Designing a minibinder against a helix-turn-helix protein

Our target is a helix-turn-helix type 11 domain-containing protein from Bacteroidaceae.

Target sequence: MTSLSAINYIERINRMYRLIRMENTGSLNELAARLRVSERTVSNYLEELRLMGAEISFSRTRNTYFFGNRFVLYATFEARIDADVLDDSTGHDVCNYNKSLKNI

Starting binder: QEFLTISEIAEIMRKMMREYAKRGKVTKEEFEEFKRLYLEFLVAAAEKGKPTKEELQQMREFNEFFQELEQ

Predicted starting complex, target first:
């Protein structure tokens, strides 16, 4: 039905969440280029996280977005997120943290 | 029963929040159920592509509850 649409949205918002949590996003245009989307799309995701209660600021010194509150996205997801997020991460030895889906 | 609307999911979650207000605590099982409902709410909200602004603001209410529980 439309569960693929919901999965896609949740994967994208989680990706944004993780990048901001890791404080390694770059500026708006750099983040958009990294994700291969428009700056408007990145701004939309930032606003959606803010509507969910995130306080997101930009650090000019660290050149990154970061959370200003204890925001946690409590969406455990059943998709194979590790395939999208960490495969080509330069941070080796990434703790095998991934969003495992256990009920499918 | 297993096909809850997004409004029914939110009502269950608010009922759980009201019960917490009375008791001052939740069990581990209740906390896990709230997390499950939270995901179901988000899935239901995103079925049409993305959640509405109103639905995202409802999630803020649920997130604030989680923060209260973790203190």
């Amino acid at each position: 039905m439309t569960s693929l649409s919901a999965i896609n949205y949740i994967e994208r918002i989680n990706r944004m969440y993780r990048l901001i949590r890791m404080e390694n996003t770059g500026s708006l245009n750099e983040l958009a280029a990294r994700l291969r989307v428009s700056e408007r799309t990145v701004s939309n995701y930032l606003e959606e996280l803010r509507l969910m209660g995130a306080e997101i600021s930009f650090s000019r010194t660290r050149n990154t977005y970061f959370f200003g509150n204890r925001f946690v996205l409590y969406a455990t997801f059943e998709a194979r997120i590790d395939a999208d997020v960490l495969d080509d991460s330069t941070g080796h030895d990434v703790c095998n943290y991934n969003k495992s889906l256990k009920n499918i | 029963q297993e096909f809850l609307t997004i409004s029914e999911i939110a009502e269950i979650m608010r009922k759980m929040m009201r019960e917490y207000a009375k008791r001052g605590k939740v069990t581990k099982e209740e906390f896990e159920e709230f997390k499950r409902l939270y995901l179901e709410f988000l899935v239901a909200a995103a079925e049409k592509g993305k959640p509405t602004k109103e639905e995202l603001q409802q999630m803020r209410e649920f997130n604030e509850f989680f923060q209260e529980l973790e203190q």

All the structures and binding effects here come from computation, and none has been measured.

1. Predicted affinity for the target after the binder substitution Y38L: improved. The tyrosine, in the binder's second helix, lies against target Y74 and A75, while the leucine keeps only Y74. Elsewhere, binder L42 reaches target Y9 and A75, and binder E47 hydrogen-bonds to target S3, although binder K50 and N63 give up contacts. The smaller side chain may let the helix settle more closely. This candidate becomes the current lead.

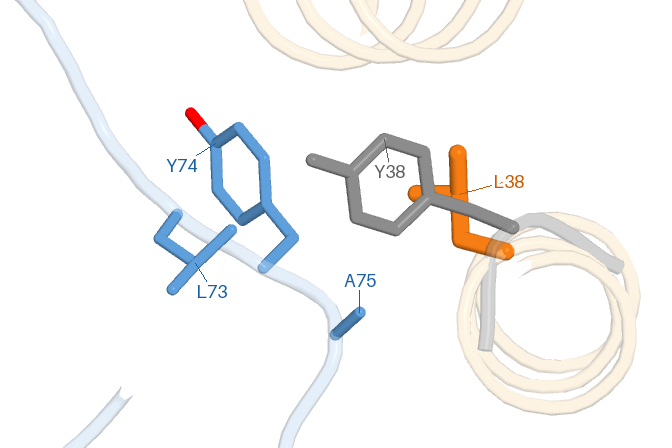
Y38L beside target L73, Y74 and A75, with the old side chain in gray, the new one in orange and the target's residues in blue. Throughout, dashed lines are the polar contacts of just the one model drawn; the text follows the consensus of the predictions, so the two can differ.

2. R60L is evaluated for its effect on binding, and the computed call is strongly unfavorable. The arginine, in the binder's third helix, rests on target M52 and G53. With leucine, the binder cannot be placed reliably, so we have no new contacts to inspect. Perhaps this spot needs a long side chain with a polar tip. We keep the arginine.

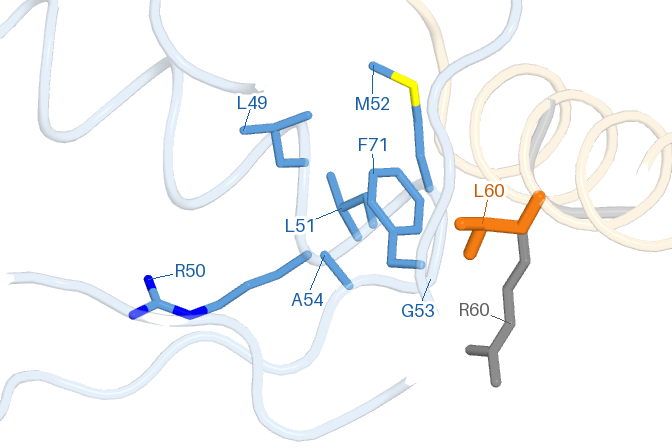
R60L laid onto the earlier design's pose, near target L51, M52 and G53.

3. With K35R and V43L, the binder may well bind more avidly, the prediction says. In the second helix, K35 forms a salt bridge with target E78, whereas arginine lies along target Y74 and hydrogen-bonds to the backbone of T76. Valine 43 touches target T2 and I10, and the longer leucine adds A6 and F77. The pose also shifts, and we cannot divide the credit. Both substitutions enter the current lead.

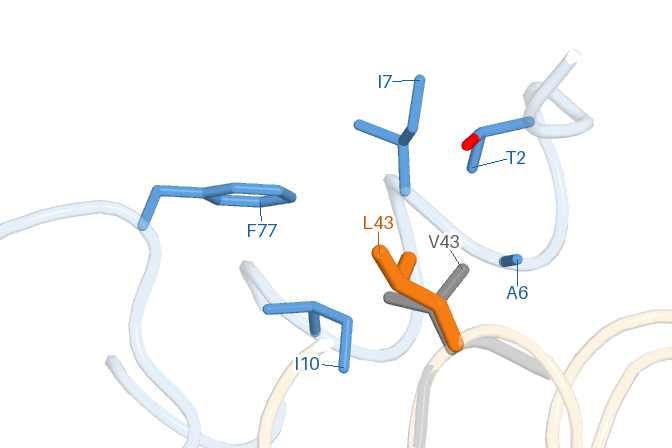
V43L, with the old binder laid onto the new pose, near target T2, A6, I10 and F77.

4. When you put L69R into the binder, predicted affinity rises. The leucine, late in the third helix, only grazes target V94, and the arginine has no lasting partner. The pose shifts, and binder F66 loses its contact with target Y74. These contacts do not explain the gain, though a charged residue may suit an exposed position. We carry R69 forward.

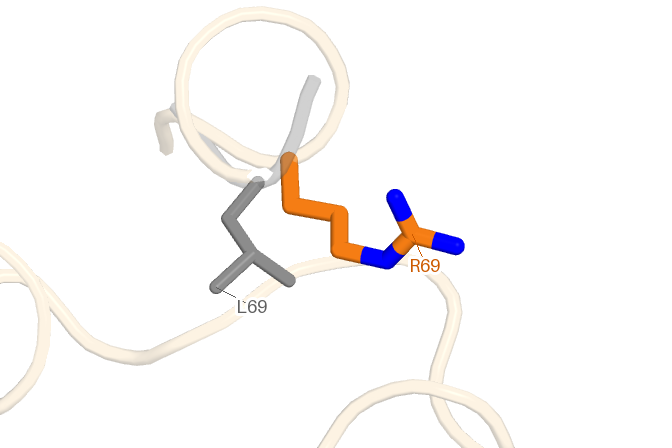
L69R, with no target residue close enough to be drawn.

5. In silico, F3Y, L42F and F66L together should raise affinity. Binder position 3 sits against target M1 either way. At 42, phenylalanine keeps leucine's contacts with target Y9, I10 and A75 and extends to I13 and M52, plausibly filling this hydrophobic patch better. L66 reaches target Y74, which F66 was not holding. Binder R35 and N63 also gain hydrogen bonds to that tyrosine's backbone. The gain belongs to the set, and all three join the current lead.

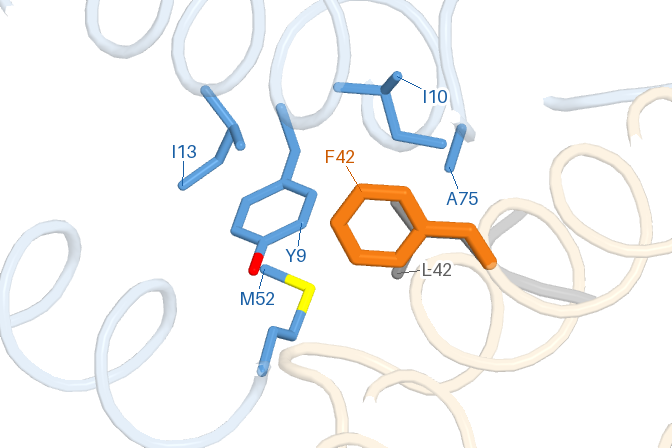
L42F, with the old binder laid onto the new pose, among target Y9, I10, I13, M52 and A75.

6. Introduced into the current lead, E2D produces essentially no change in modelled binding. Neither acid makes a stable contact from the binder's N-terminal loop, so shortening it probably has little to disturb. E2 stays.

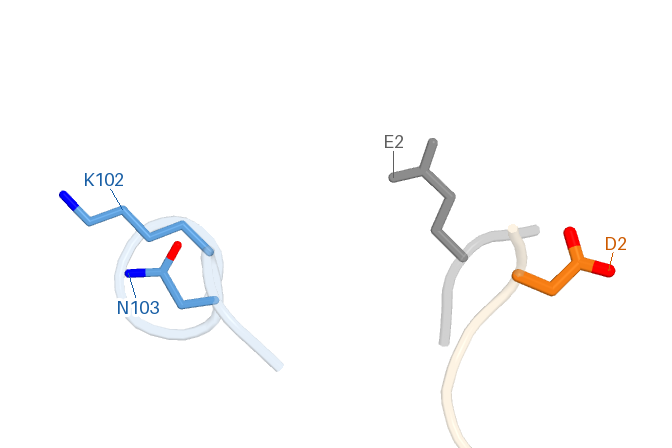
E2D near target K102 and N103.

7. Expected affinity after F31V: reduced. The phenylalanine, in the binder's second helix, leans on target Y74, and valine makes no lasting contact. Binder Q67 also loses target V72. Valine seems too short to do the aromatic ring's job, and we retain F31.

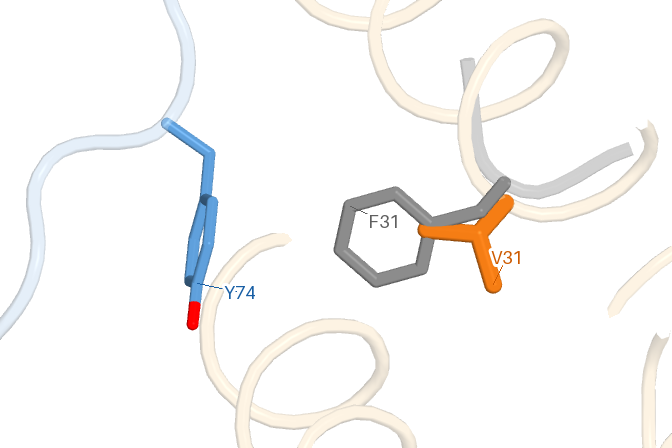
F31V beside target Y74.

8. E47I is evaluated next, and the computed call is neutral. The glutamate, in the second helix, touches target T2 and hydrogen-bonds to both the side chain and backbone of S3. Isoleucine only brushes target M1, S3 and A6, and binder F42 loses target M52. Those hydrogen bonds may be worth little so near the target's terminus, where water can compete. The current lead stands.

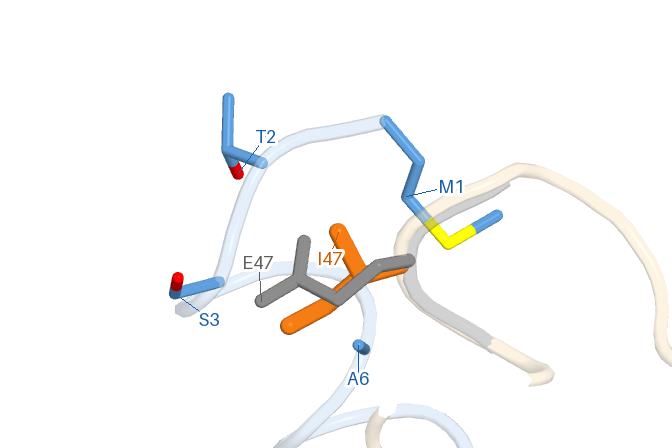
E47I near target M1, T2, S3 and A6.

9. With F31I, R35F and R60Y, the binder is predicted to bind far less avidly. In the current lead, F31 contacts target Y74, R35 hydrogen-bonds to target Y97 and the backbone of Y74 and T76, and R60 covers target M52 and G53. The candidate has no dependable pose. Positions 31 and 60 have each proved sensitive alone, so we cannot single out a cause. We discard all three substitutions.

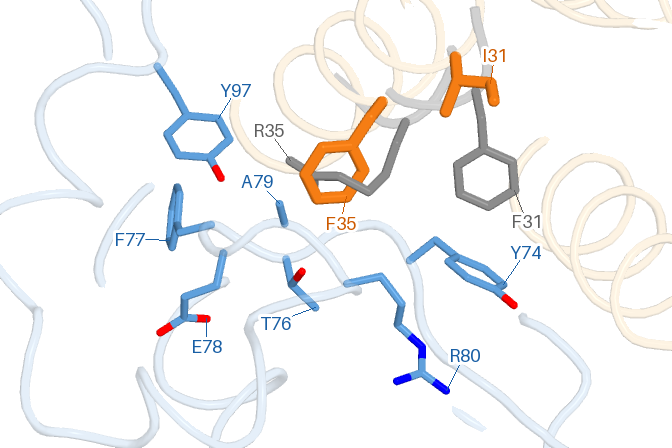
R35F and F31I laid onto the earlier design's pose, near target Y74, T76 and Y97.

10. When you put R35V and K53L into the binder, computed affinity falls sharply. Valine cannot make the arginine's hydrogen bonds and only skims target Y74. Position 53, in the third helix, touches target L51 as either lysine or leucine. The pose shifts, with binder L39 leaving target T76 and F77 and binder E47 losing its bond to the S3 backbone. Losing R35 is the likelier cause, though the pair is not separated. Neither substitution is kept.

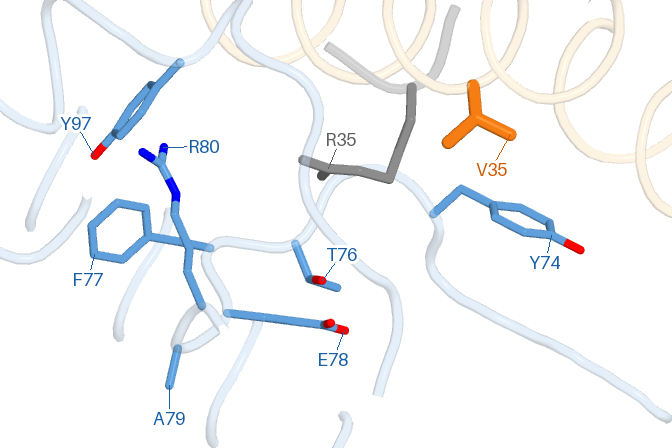
R35V near target Y74, T76 and Y97.

11. In silico, Q67H should hardly alter affinity. From the binder's third helix, both residues hydrogen-bond to the backbone of target R70 and lie against V72 and Y74, with histidine adding some packing on R70. It apparently does the same job, and Q67 remains.

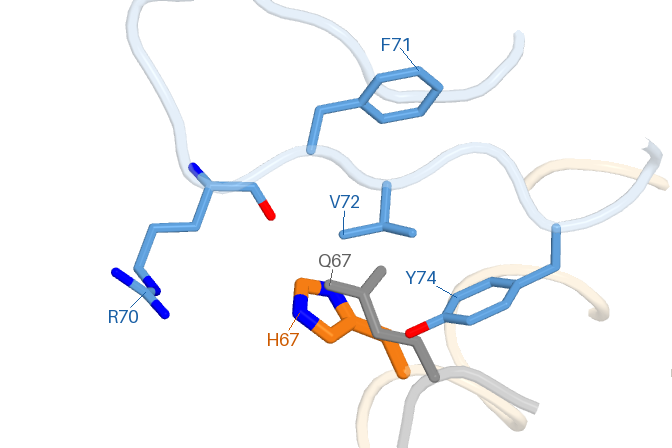
Q67H beside target R70, V72 and Y74.

12. Introduced into the current lead, E33H leaves predicted binding about where it is. Although this position is on the binder's second helix, neither side chain holds on to the target, which probably explains the indifference. We keep E33.

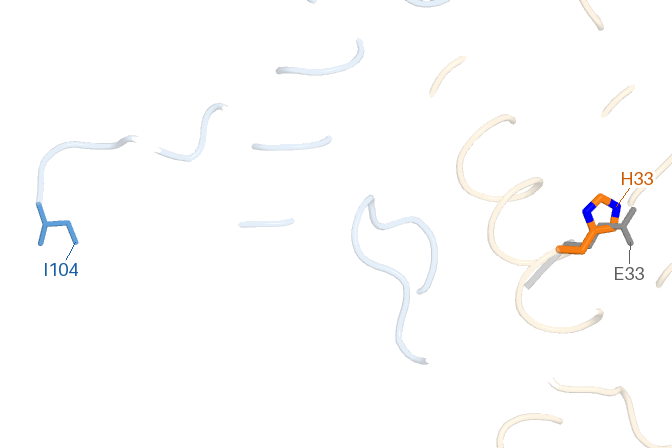
E33H near target I104.

13. Modelled affinity after Q1F and K53R: essentially unchanged. The binder's first residue goes from a glancing contact with target K102 to nothing steady. Arginine 53 preserves the lysine's charge and its contact with target L51. Binder R35 gains a hydrogen bond to the backbone of target E78, with no evident net benefit. We adopt neither substitution.

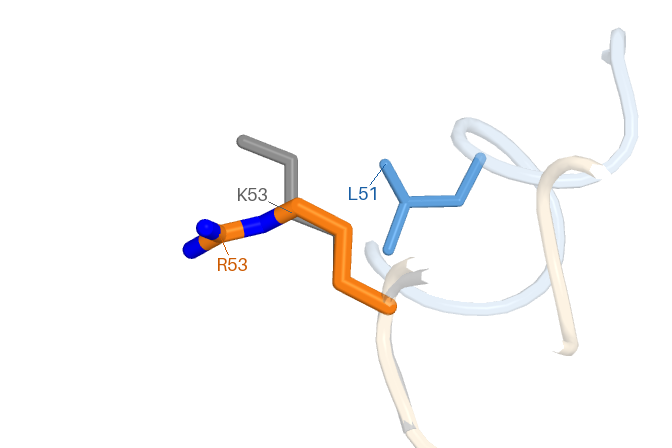
K53R beside target L51.

14. E2Q, L39M and E40I are evaluated together, and the computed call is neutral. Glutamine 2 just reaches target K102. In the second helix, methionine 39 keeps leucine's contacts with target I10, T76 and F77 but trades Y97 for A75. Position 40 moves from target L101 to Y97. These look like even exchanges, and the current lead is unchanged.

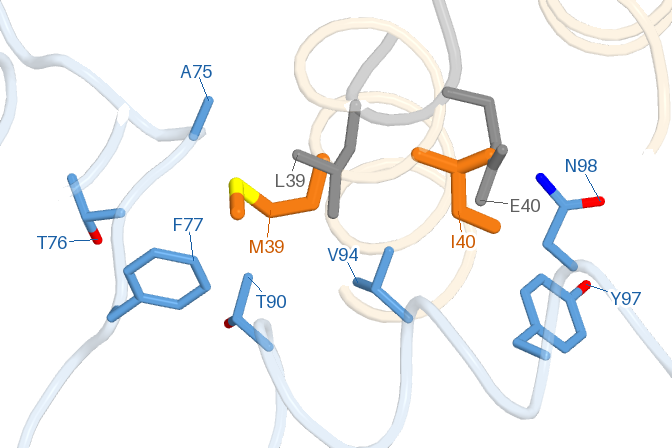
L39M and E40I near target A75, T76, F77 and Y97.

15. With L39V, Q57F and E70Y, the binder may well bind much as before, by this prediction. Valine 39 keeps target F77 and gains A75, but loses I10, T76 and Y97. In the third helix, phenylalanine 57 rests on target L51, which glutamine only grazes. Near the binder's C-terminus, tyrosine 70 replaces a hydrogen bond to target Y74 and a salt bridge to R80 with packing against both. Gains and losses may cancel, and we take none of these forward.

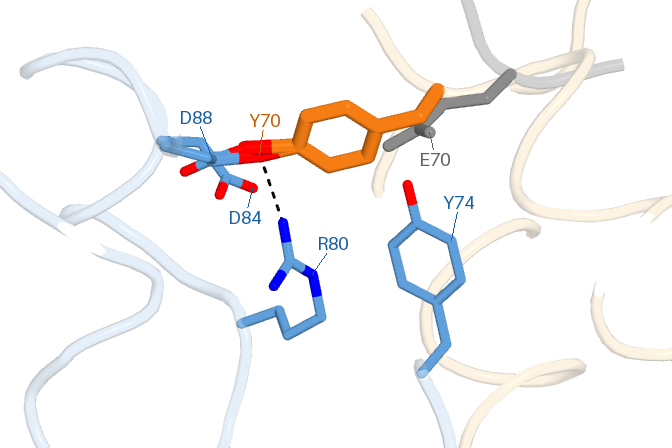
E70Y near target Y74 and R80.

16. When you put L43F, L56R and E70W into the binder, expected affinity falls steeply. Phenylalanine 43 adds target T2 and F77 to leucine's A6, I7 and I10. In the third helix, arginine 56 forms a salt bridge with target E48 but loses leucine's contact with M52. Tryptophan 70 leaves target Y74 and R80 for G91 and H92. The pose shifts, pulling binder P51 off target Y9 and binder K53 off target L51. Added bulk or a charge beside a hydrophobic patch could be responsible, but no substitution is isolated. We keep the current lead.

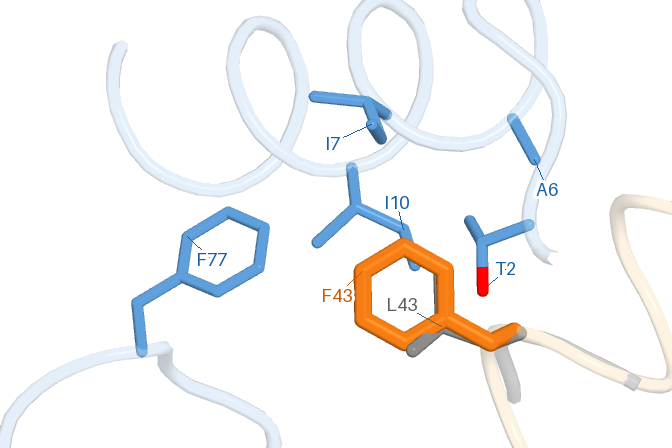
L43F, with the old binder laid onto the new pose, near target T2, A6, I7, I10 and F77.

17. In silico, Y3L and E32D should leave affinity about the same. Leucine meets target M1 as tyrosine does, suggesting that the ring is dispensable. In the second helix, aspartate 32 gives up only a faint contact with target A79. Neither is carried forward.

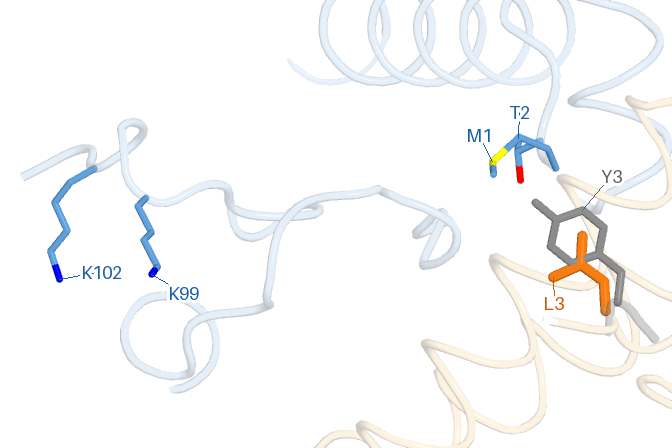
Y3L near target M1 and T2.

18. Introduced into the current lead, L43S produces no appreciable change in computed binding. Leucine lies against target A6, I7 and I10, while serine touches only T2. You might expect a penalty for that lost packing, and the contacts do not explain its absence. The result cautions us against crediting V43L for the earlier paired gain. L43 stays.

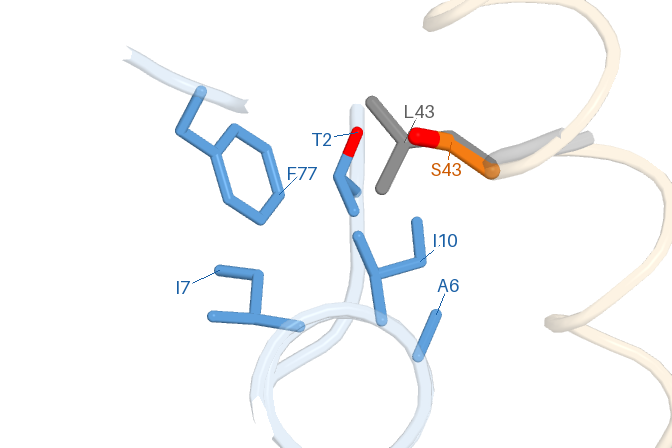
L43S near target T2, A6, I7 and I10.

19. Predicted affinity after Q57D: about the same. Both side chains make only marginal contact with target L51, so this binder position probably sits far enough out to accept a charge. We keep Q57.

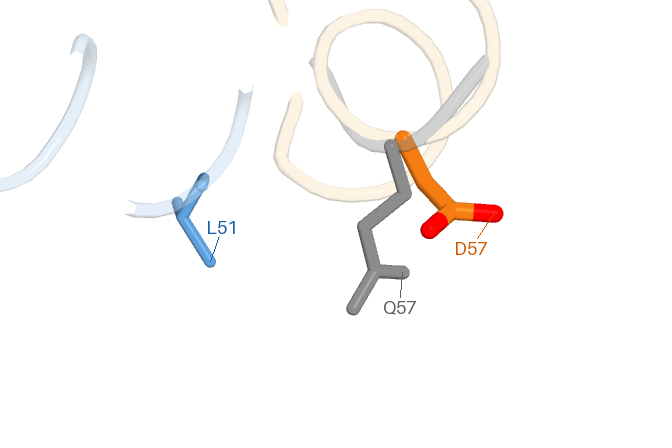
Q57D beside target L51.

The best design overall is candidate 5, which carries F3Y, K35R, Y38L, L42F, V43L, F66L and L69R. It has a confidently modelled interface and is predicted to bind far better than the starting binder.

Final binder: QEYLTISEIAEIMRKMMREYAKRGKVTKEEFEEFRRLLLEFFLAAAEKGKPTKEELQQMREFNEFLQEREQ

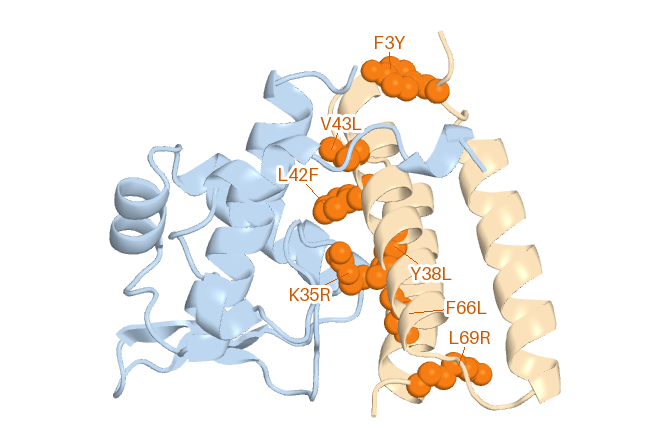
The whole final complex, with the target in pale blue, the binder in pale orange and the side chains that differ from the start as orange spheres.

So what does this target want? The predictions favor a binder whose second and third helices cover two neighboring regions. Around target Y74, they favor an aromatic ring at binder position 31, leucine over tyrosine at 38, and polar side chains that can hydrogen-bond to the exposed target backbone, as R35, N63 and Q67 do. Over target Y9, I10, I13 and M52, they favor hydrophobic cover, supplied by binder F42 with L39, L56 and M59 alongside. They also favor arginine at 60, against target M52 and G53, and at 69, for reasons the contacts leave open. Support for R35, F42 and L66 comes only from combined substitutions, and N63 and M59 are never varied.

The predictions argue against shrinking binder F31 or replacing R60 with leucine. Hydrophobic replacements for R35, and the combination of bulk at 43 and 70 with a charge at 56, also accompany large predicted losses. The binder's N-terminus and positions 32, 33, 47 and 57 appear tolerant, and 43 can shrink to serine, so a contact seen in a model is not necessarily one that the design depends on.